# Designing a minibinder against a HAD hydrolase-like protein

This site asks a binder to deal with two kinds of chemistry side by side. The target, a HAD hydrolase-like protein from Bacillales, presents largely hydrophobic strands with backbone groups available for hydrogen bonding, and next to them a polar region rich in aspartate.

Target sequence: MLQALIFDMDGTLFQTDKILELSLDDTFDHLRSLQLWDTVTPIDKYREIMGVPLPKVWEALLPDHSIEIREQTDAYFLDRIIENIKSGKGSLYPNVKEIFTYIKENNCSIYIASNGLKEYLRAIVTYYALDKWVIE

Starting minibinder, 78 residues: MTIVERLLDQAQRAEDALPSPRHRRNVRAHVDKALLILRRLIARYGDNVTGVTLNVEPNGHFPKPFVVVDIRDDSDNQ

Co-folded model of the target and the binder:
Amino acid sequence: MLQALIFDMDGTLFQTDKILELSLDDTFDHLRSLQLWDTVTPIDKYREIMGVPLPKVWEALLPDHSIEIREQTDAYFLDRIIENIKSGKGSLYPNVKEIFTYIKENNCSIYIASNGLKEYLRAIVTYYALDKWVIE
Amino acid sequence: MTIVERLLDQAQRAEDALPSPRHRRNVRAHVDKALLILRRLIARYGDNVTGVTLNVEPNGHFPKPFVVVDIRDDSDNQ
Repeated sequence: MLQALIFDMDGTLFQTDKILELSLDDTFDHLRSLQLWDTVTPIDKYREIMGVPLPKVWEALLPDHSIEIREQTDAYFLDRIIENIKSGKGSLYPNVKEIFTYIKENNCSIYIASNGLKEYLRAIVTYYALDKWVIE
Repeated sequence: MTIVERLLDQAQRAEDALPSPRHRRNVRAHVDKALLILRRLIARYGDNVTGVTLNVEPNGHFPKPFVVVDIRDDSDNQ
């Protein structure tokens, strides 16, 4: 008898909100360096709209900027997310590796259900060495 | 009832038992993603996929659902 356990990554295994907020601040540092933004990162506004699709995020945070700037900002944000994960700036939720060890000791396989970017998922799996448990 | 139908039935019952619209949406979102993997497991293992269970972990916070799929391990000989 084999069992496959299917987990969500974001908000279940990986603390996605932490990495998104860090990467947002990096992104607005970049905009400030280009003189396209001149105040603090709108973190409170971002928190109010977390969970909407990324194009809607940029419409809300950058309503007076061109479509070209929003697209560049989106690309930069996604790159910062990946790089911050690779740099160890993210966190798993507590006991994830202990739970995965227990699951594998009981002859179960682990899958991650996600519609996210493959590069994003690979960065998390690689940094935390989850590949020894996860089949995805 | 098919394995897919069993998961969807369990998802509906779980949603009906949850008081919060946000919690119900979380269960639905996970089930939608888990179905993609379940269909791949069915394609790979066929009739040896014998069971599916939706677990919703209550903890006074946001529930964190996960899905368990049972696979008969003798299926590699069929």

All structures and outcomes here are computational predictions, and none has been measured by experiment. I give target residues a letter and number (I6) and refer to binder residues by position.

At the start, the binder's second strand pairs with the target backbone, position 67 with I6, 69 with A4 and 71 with L2. Its second helix lays positions 30, 33, 34, 37 and 41 across the adjoining surface. Each round changes the best design so far, the baseline, which is initially the starting design.

1. We change L to V at position 41, D to E at 70 and I to V at 71. The helix leucine rests on Y111, while on the strand the aspartate hydrogen-bonds to Q3 and the isoleucine pairs with L2. The variant is far inferior by the score and is dropped. Both valines keep those contacts, but the glutamate only grazes Q3. The lost hydrogen bond or thinner packing could be responsible.

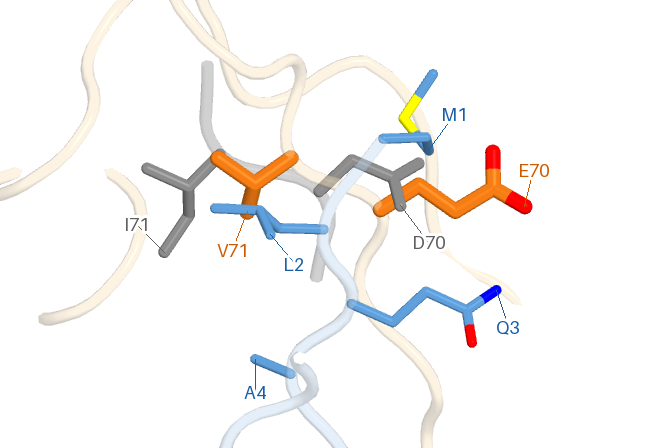
I to V at 71 and D to E at 70 beside M1 to A4, with old side chains gray, new ones orange and target residues blue. In every panel, a dashed line is a polar contact in that particular model; the description keeps to bonds found in a majority of the models.

2. K to E at position 33 accompanies D to E at 70. The lysine forms a salt bridge with D8 and lies along A113, S114 and N115; the aspartate bonds to Q3. The score hardly moves, so the baseline stays. Position 33 keeps its packing without the salt bridge, suggesting that the charge pair matters little, and this time glutamate 70 holds the bond to Q3.

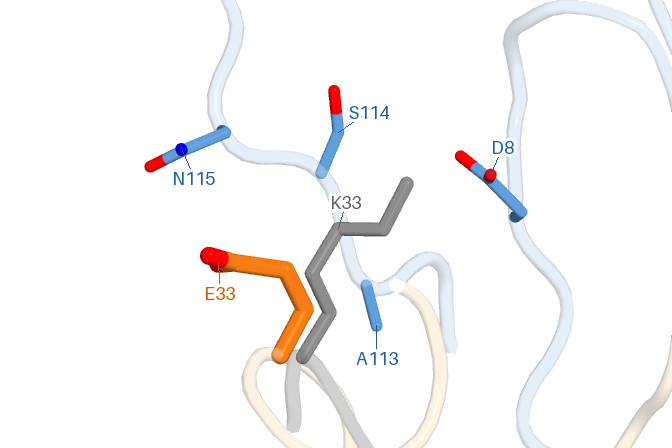
K to E at position 33, with target D8, A113, S114 and N115.

3. The same lysine, the partner of D8, goes from K to N at position 33, with D to Y at 73, a loop position touching M1. The result is about level and is not kept. The asparagine hydrogen-bonds to N115 and the tyrosine backbone to L2, but the binder shifts, losing the pairing of position 67 with I6 and the contact of 41 with Y111. Gains and losses may cancel.

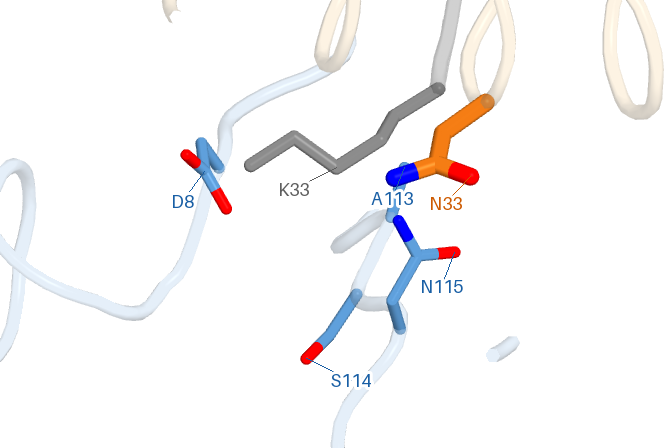
K to N at position 33, with target D8, A113, S114 and N115.

4. On the strand we change V to W at position 68, which touches Q3 and L5, and I to M at 71, which pairs with L2. Together they are expected to hurt, and both are dropped. The tryptophan meets the same neighbors and the methionine adds packing against L2, so the contacts do not explain the loss.

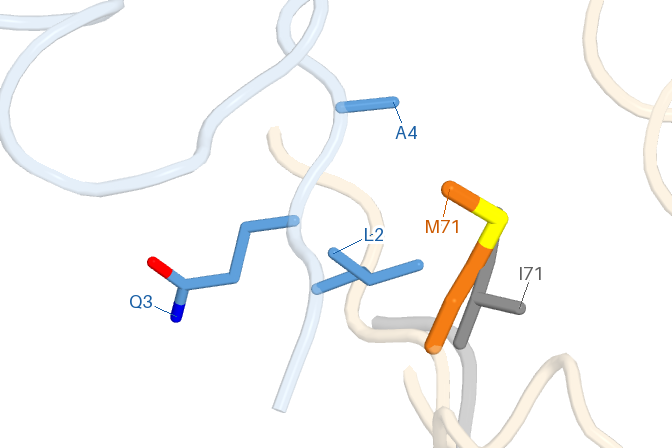
I to M at position 71, beside target L2, Q3 and A4.

5. Next come A to Y at position 34, where the helix sits against I6, and I to W at 71, opposite L2. By the score this is far inferior, and the baseline stands. The modeling finds no reliable placement for the binder. A ring may not fit where a methyl group meets I6, though the tryptophan could also be responsible.

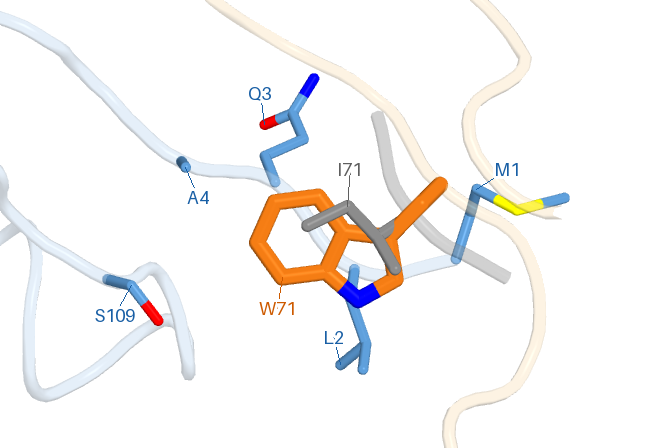
I to W at position 71, with target M1 to A4 and S109.

6. This round changes K to L at position 64, which brushes G11 and T12, and F to E at 66, which leans on F7. Little effect on binding is expected, and neither is kept. The glutamate gains a backbone bond to I6 but brings its negative charge near D8, while histidine 30 trades its bond to I6 for one to D8. It looks like an even exchange.

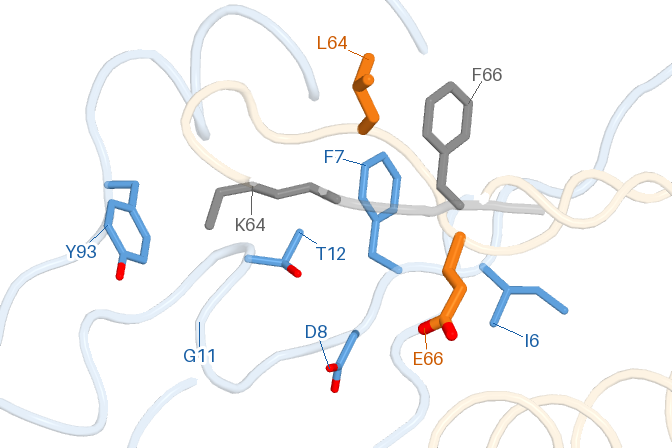
F to E at 66 and K to L at 64, with target I6, F7, D8, G11 and T12.

7. We pair L to M at position 36, on the fringe of N115, with I to V at 71, the backbone partner of L2. The variant roughly ties with the baseline, which stays. The contacts are unchanged, as makes sense for a bond made by the main chain. Since valine 71 and glutamate 70 have each now been tolerated, suspicion for round 1 falls on valine 41, or on the combination.

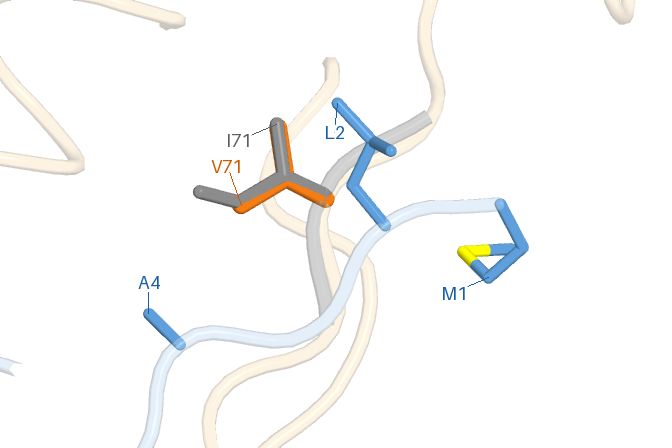
I to V at position 71, beside target M1, L2 and A4.

8. The changes are A to K at position 34, I to A at 37 and D to G at 70. The alanine touches I6, the isoleucine spans I6, Y111 and A113, and the aspartate bonds to Q3. This set is expected to hurt badly and is discarded. No dependable complex emerges. A charge against a hydrophobic patch, lost packing and a more flexible strand are all plausible causes.

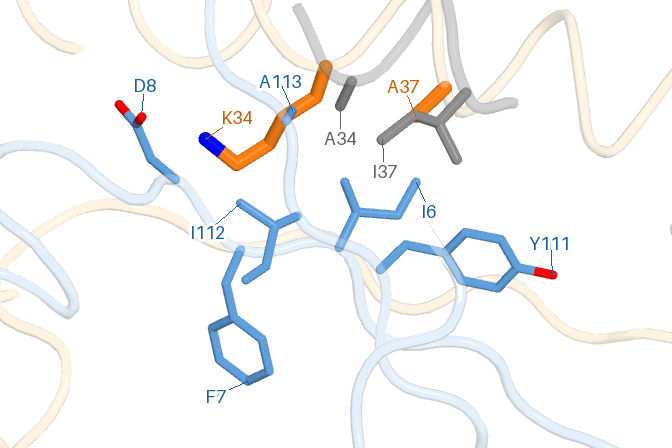
A to K at 34 and I to A at 37, with target I6 to D8 and Y111 to A113.

9. We change L to Y at position 41, over Y111, and V to Y at 67, which both pairs with I6 and lies against it. The design proves far inferior by the score and is set aside. Its position on the target is uncertain. My guess is that the rings crowd the region where helix and strand meet the target.

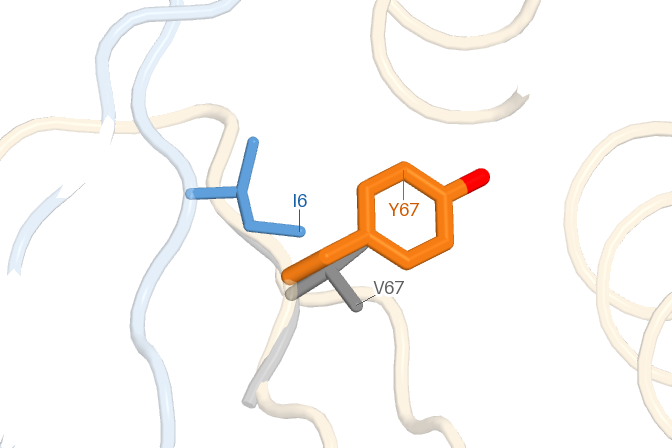
V to Y at position 67, beside target I6.

10. L to F at position 41 comes with F to Q at 66 and V to F at 69. The original residues contact Y111, F7 and the A4 backbone, respectively. These changes are expected to hurt greatly, and none is retained. There is no trustworthy pose to inspect. Position 66 has already tolerated a polar residue, so the added bulk at 41 or 69 seems the likelier cause.

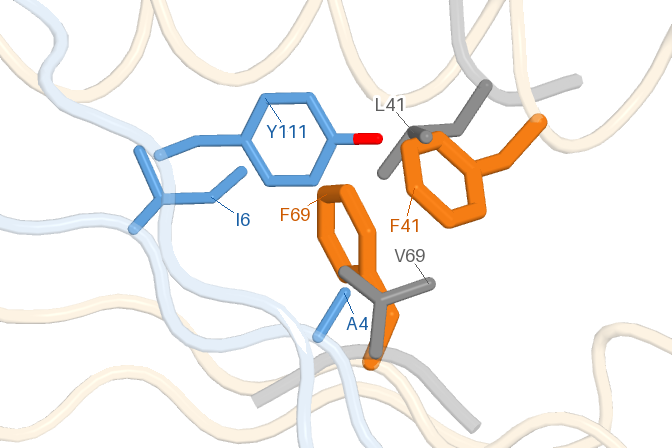
V to F at 69 and L to F at 41, with target A4, I6 and Y111.

11. Along the helix we change A to V at position 34, L to T at 36 and L to M at 41, which respectively touch I6, skim N115 and rest on Y111. The score is much the same, and the baseline remains. The valine still meets I6, the threonine makes no lasting contact, and the methionine reaches A4, I6 and Y111. The patch apparently accepts modest or flexible hydrophobic replacements.

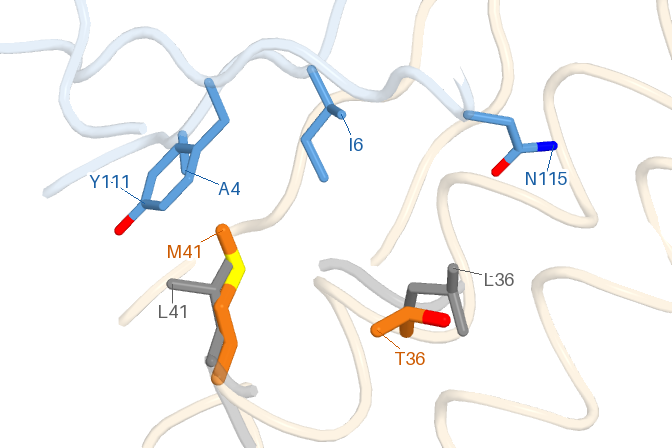
L to M at 41 and L to T at 36, with target A4, I6, Y111 and N115.

12. A to V at position 34, against I6, now comes with I to P at 71, paired with L2. The outcome is far inferior by the score, and we keep neither. The binder has no convincing placement. Valine 34 was tolerated in round 11, so proline is the likely cause: it lacks an amide hydrogen and suits strand pairing poorly.

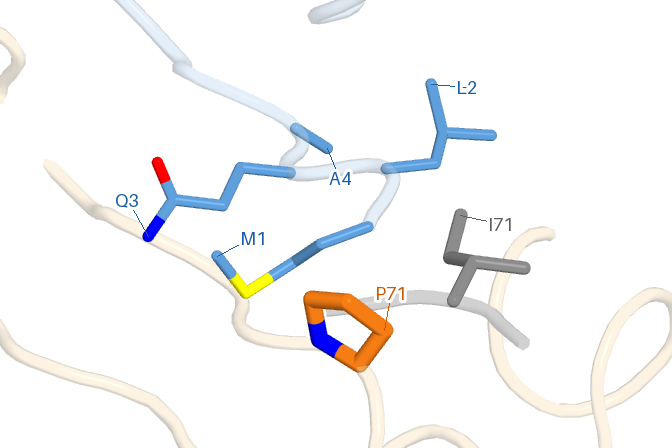
I to P at position 71, beside target M1 to A4.

13. We change K to M at position 33, the salt-bridge partner of D8, and V to L at 69, which pairs with A4. The pair is expected to hurt and is dropped. The methionine preserves the packing along A113 to N115, and the leucine keeps its backbone bond while adding contact with A4. Given the tolerance at 33, I suspect the leucine, which is larger than valine and less inclined to form a strand.

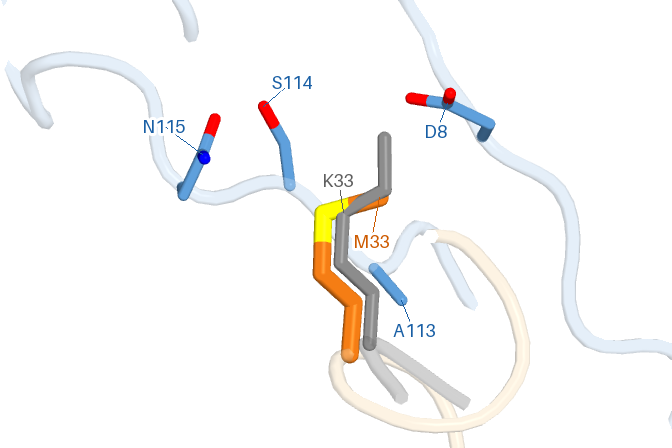
K to M at position 33, with target D8, A113, S114 and N115.

14. Here V to I at position 69 joins D to R at 70, residues that bond to the A4 backbone and to Q3. The variant is inferior by the score, leaving the baseline in place. The isoleucine keeps the pairing and reaches I6, while the arginine touches Q3 without a hydrogen bond. Either extra bulk or the missing bond might account for it.

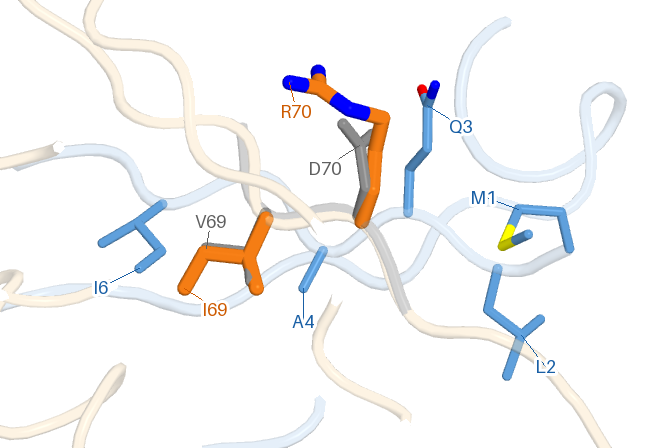
V to I at 69 and D to R at 70, with target M1 to A4 and I6.

15. We change L to T at position 41, on Y111, and V to G at 69, opposite A4. This is expected to hurt severely and is not carried forward. No reliable binding mode is predicted. Both changes remove hydrophobic volume, and glycine may also loosen the strand.

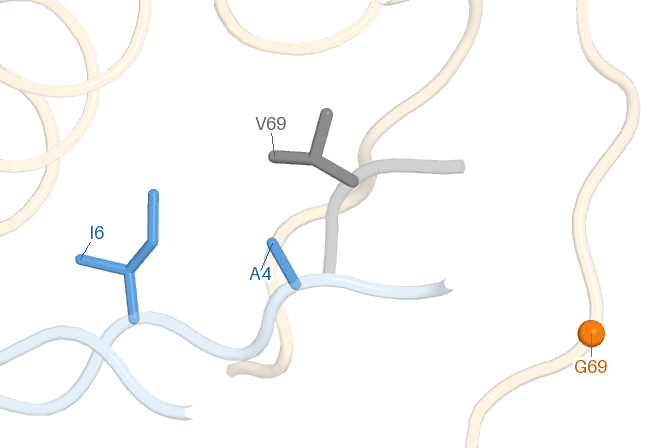
V to G at position 69 near target A4 and I6, with the variant laid onto the earlier design's pose.

16. On the helix we change A to G at position 29 and H to Y at 30. The alanine has no consistent target contact; the histidine bonds to the I6 backbone and touches I6, F7 and D8. The variant is superior by the score and becomes the baseline, with both changes. The tyrosine keeps the hydrogen bond and lies against F7, D8 and now A113, while the glycine stays out of the interface. The longer ring probably fills the space better, though its effect is not isolated.

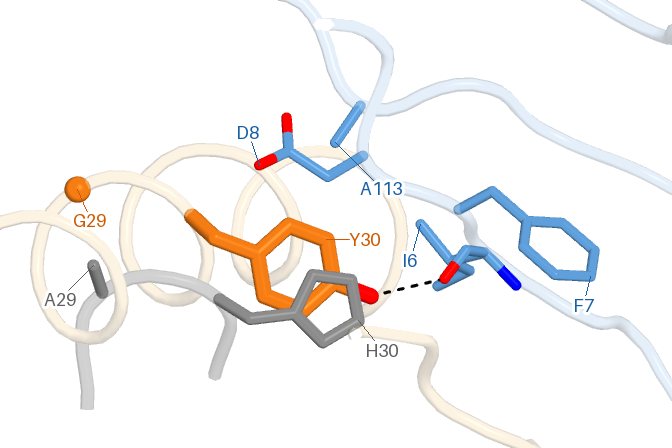
H to Y at 30 and A to G at 29, with target I6, F7, D8 and A113.

17. We change F to R at position 62, P to A at 65 and D to E at 70. In the baseline, the loop phenylalanine sits among L5, I99, Y102 and I103, the strand proline touches D8 and T12, and the aspartate bonds to Q3. The set is expected to help greatly, and all three are kept. The arginine lies on a different patch, against D10, G11 and T16, and forms a salt bridge with D17. The alanine backbone bonds to the D8 backbone and to T12, and the glutamate holds Q3. Lysine 33 loses its salt bridge, and position 68 leaves L5. Charge complementarity and longer strand pairing plausibly outweigh those losses, but no single change can claim the gain.

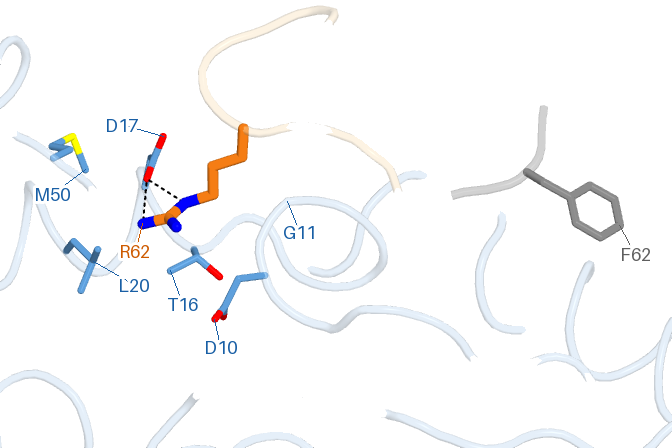
F to R at position 62 with target D10, G11, T16 and D17, the old binder laid onto the new pose.

The best design overall comes from round 17 and is far superior to the start by the score, with a confidently predicted interface. It carries A to G at position 29, H to Y at 30, F to R at 62, P to A at 65 and D to E at 70.

Final sequence: MTIVERLLDQAQRAEDALPSPRHRRNVRGYVDKALLILRRLIARYGDNVTGVTLNVEPNGHRPKAFVVVEIRDDSDNQ

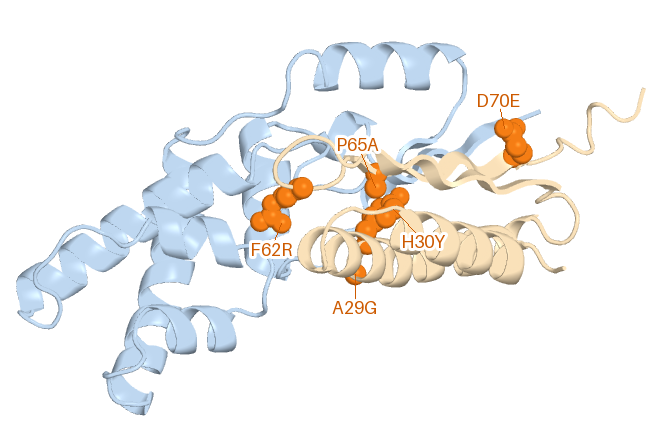
The whole final complex, with the target pale blue, the binder pale orange and side chains that differ from the start as orange spheres.

The predictions favor a binder that extends the target's sheet, with positions 65, 67, 69 and 71 pairing with the backbone of D8, I6, A4 and L2. That strand does best with alanine at 65, valine at 67 and 69, and isoleucine or valine at 71, plus aspartate or glutamate at 70 to bond to Q3. The helix should cover the hydrophobic patch around I6 and Y111 with a small residue at 34, isoleucine at 37 and leucine or methionine at 41, while tyrosine at 30 combines packing with a hydrogen bond.

Toward the acidic region, the favored design offers positive charge: arginine 62 and the unchanged arginine 22 both form salt bridges with D17. The charge at position 33, by contrast, appears dispensable. The models argue against proline or glycine in the pairing strand, large side chains at 34, aromatic rings at 41 or 67, shorter residues at 41, and replacing valine 69. Because every round combines changes, each of these preferences is an inference from how the combinations fared.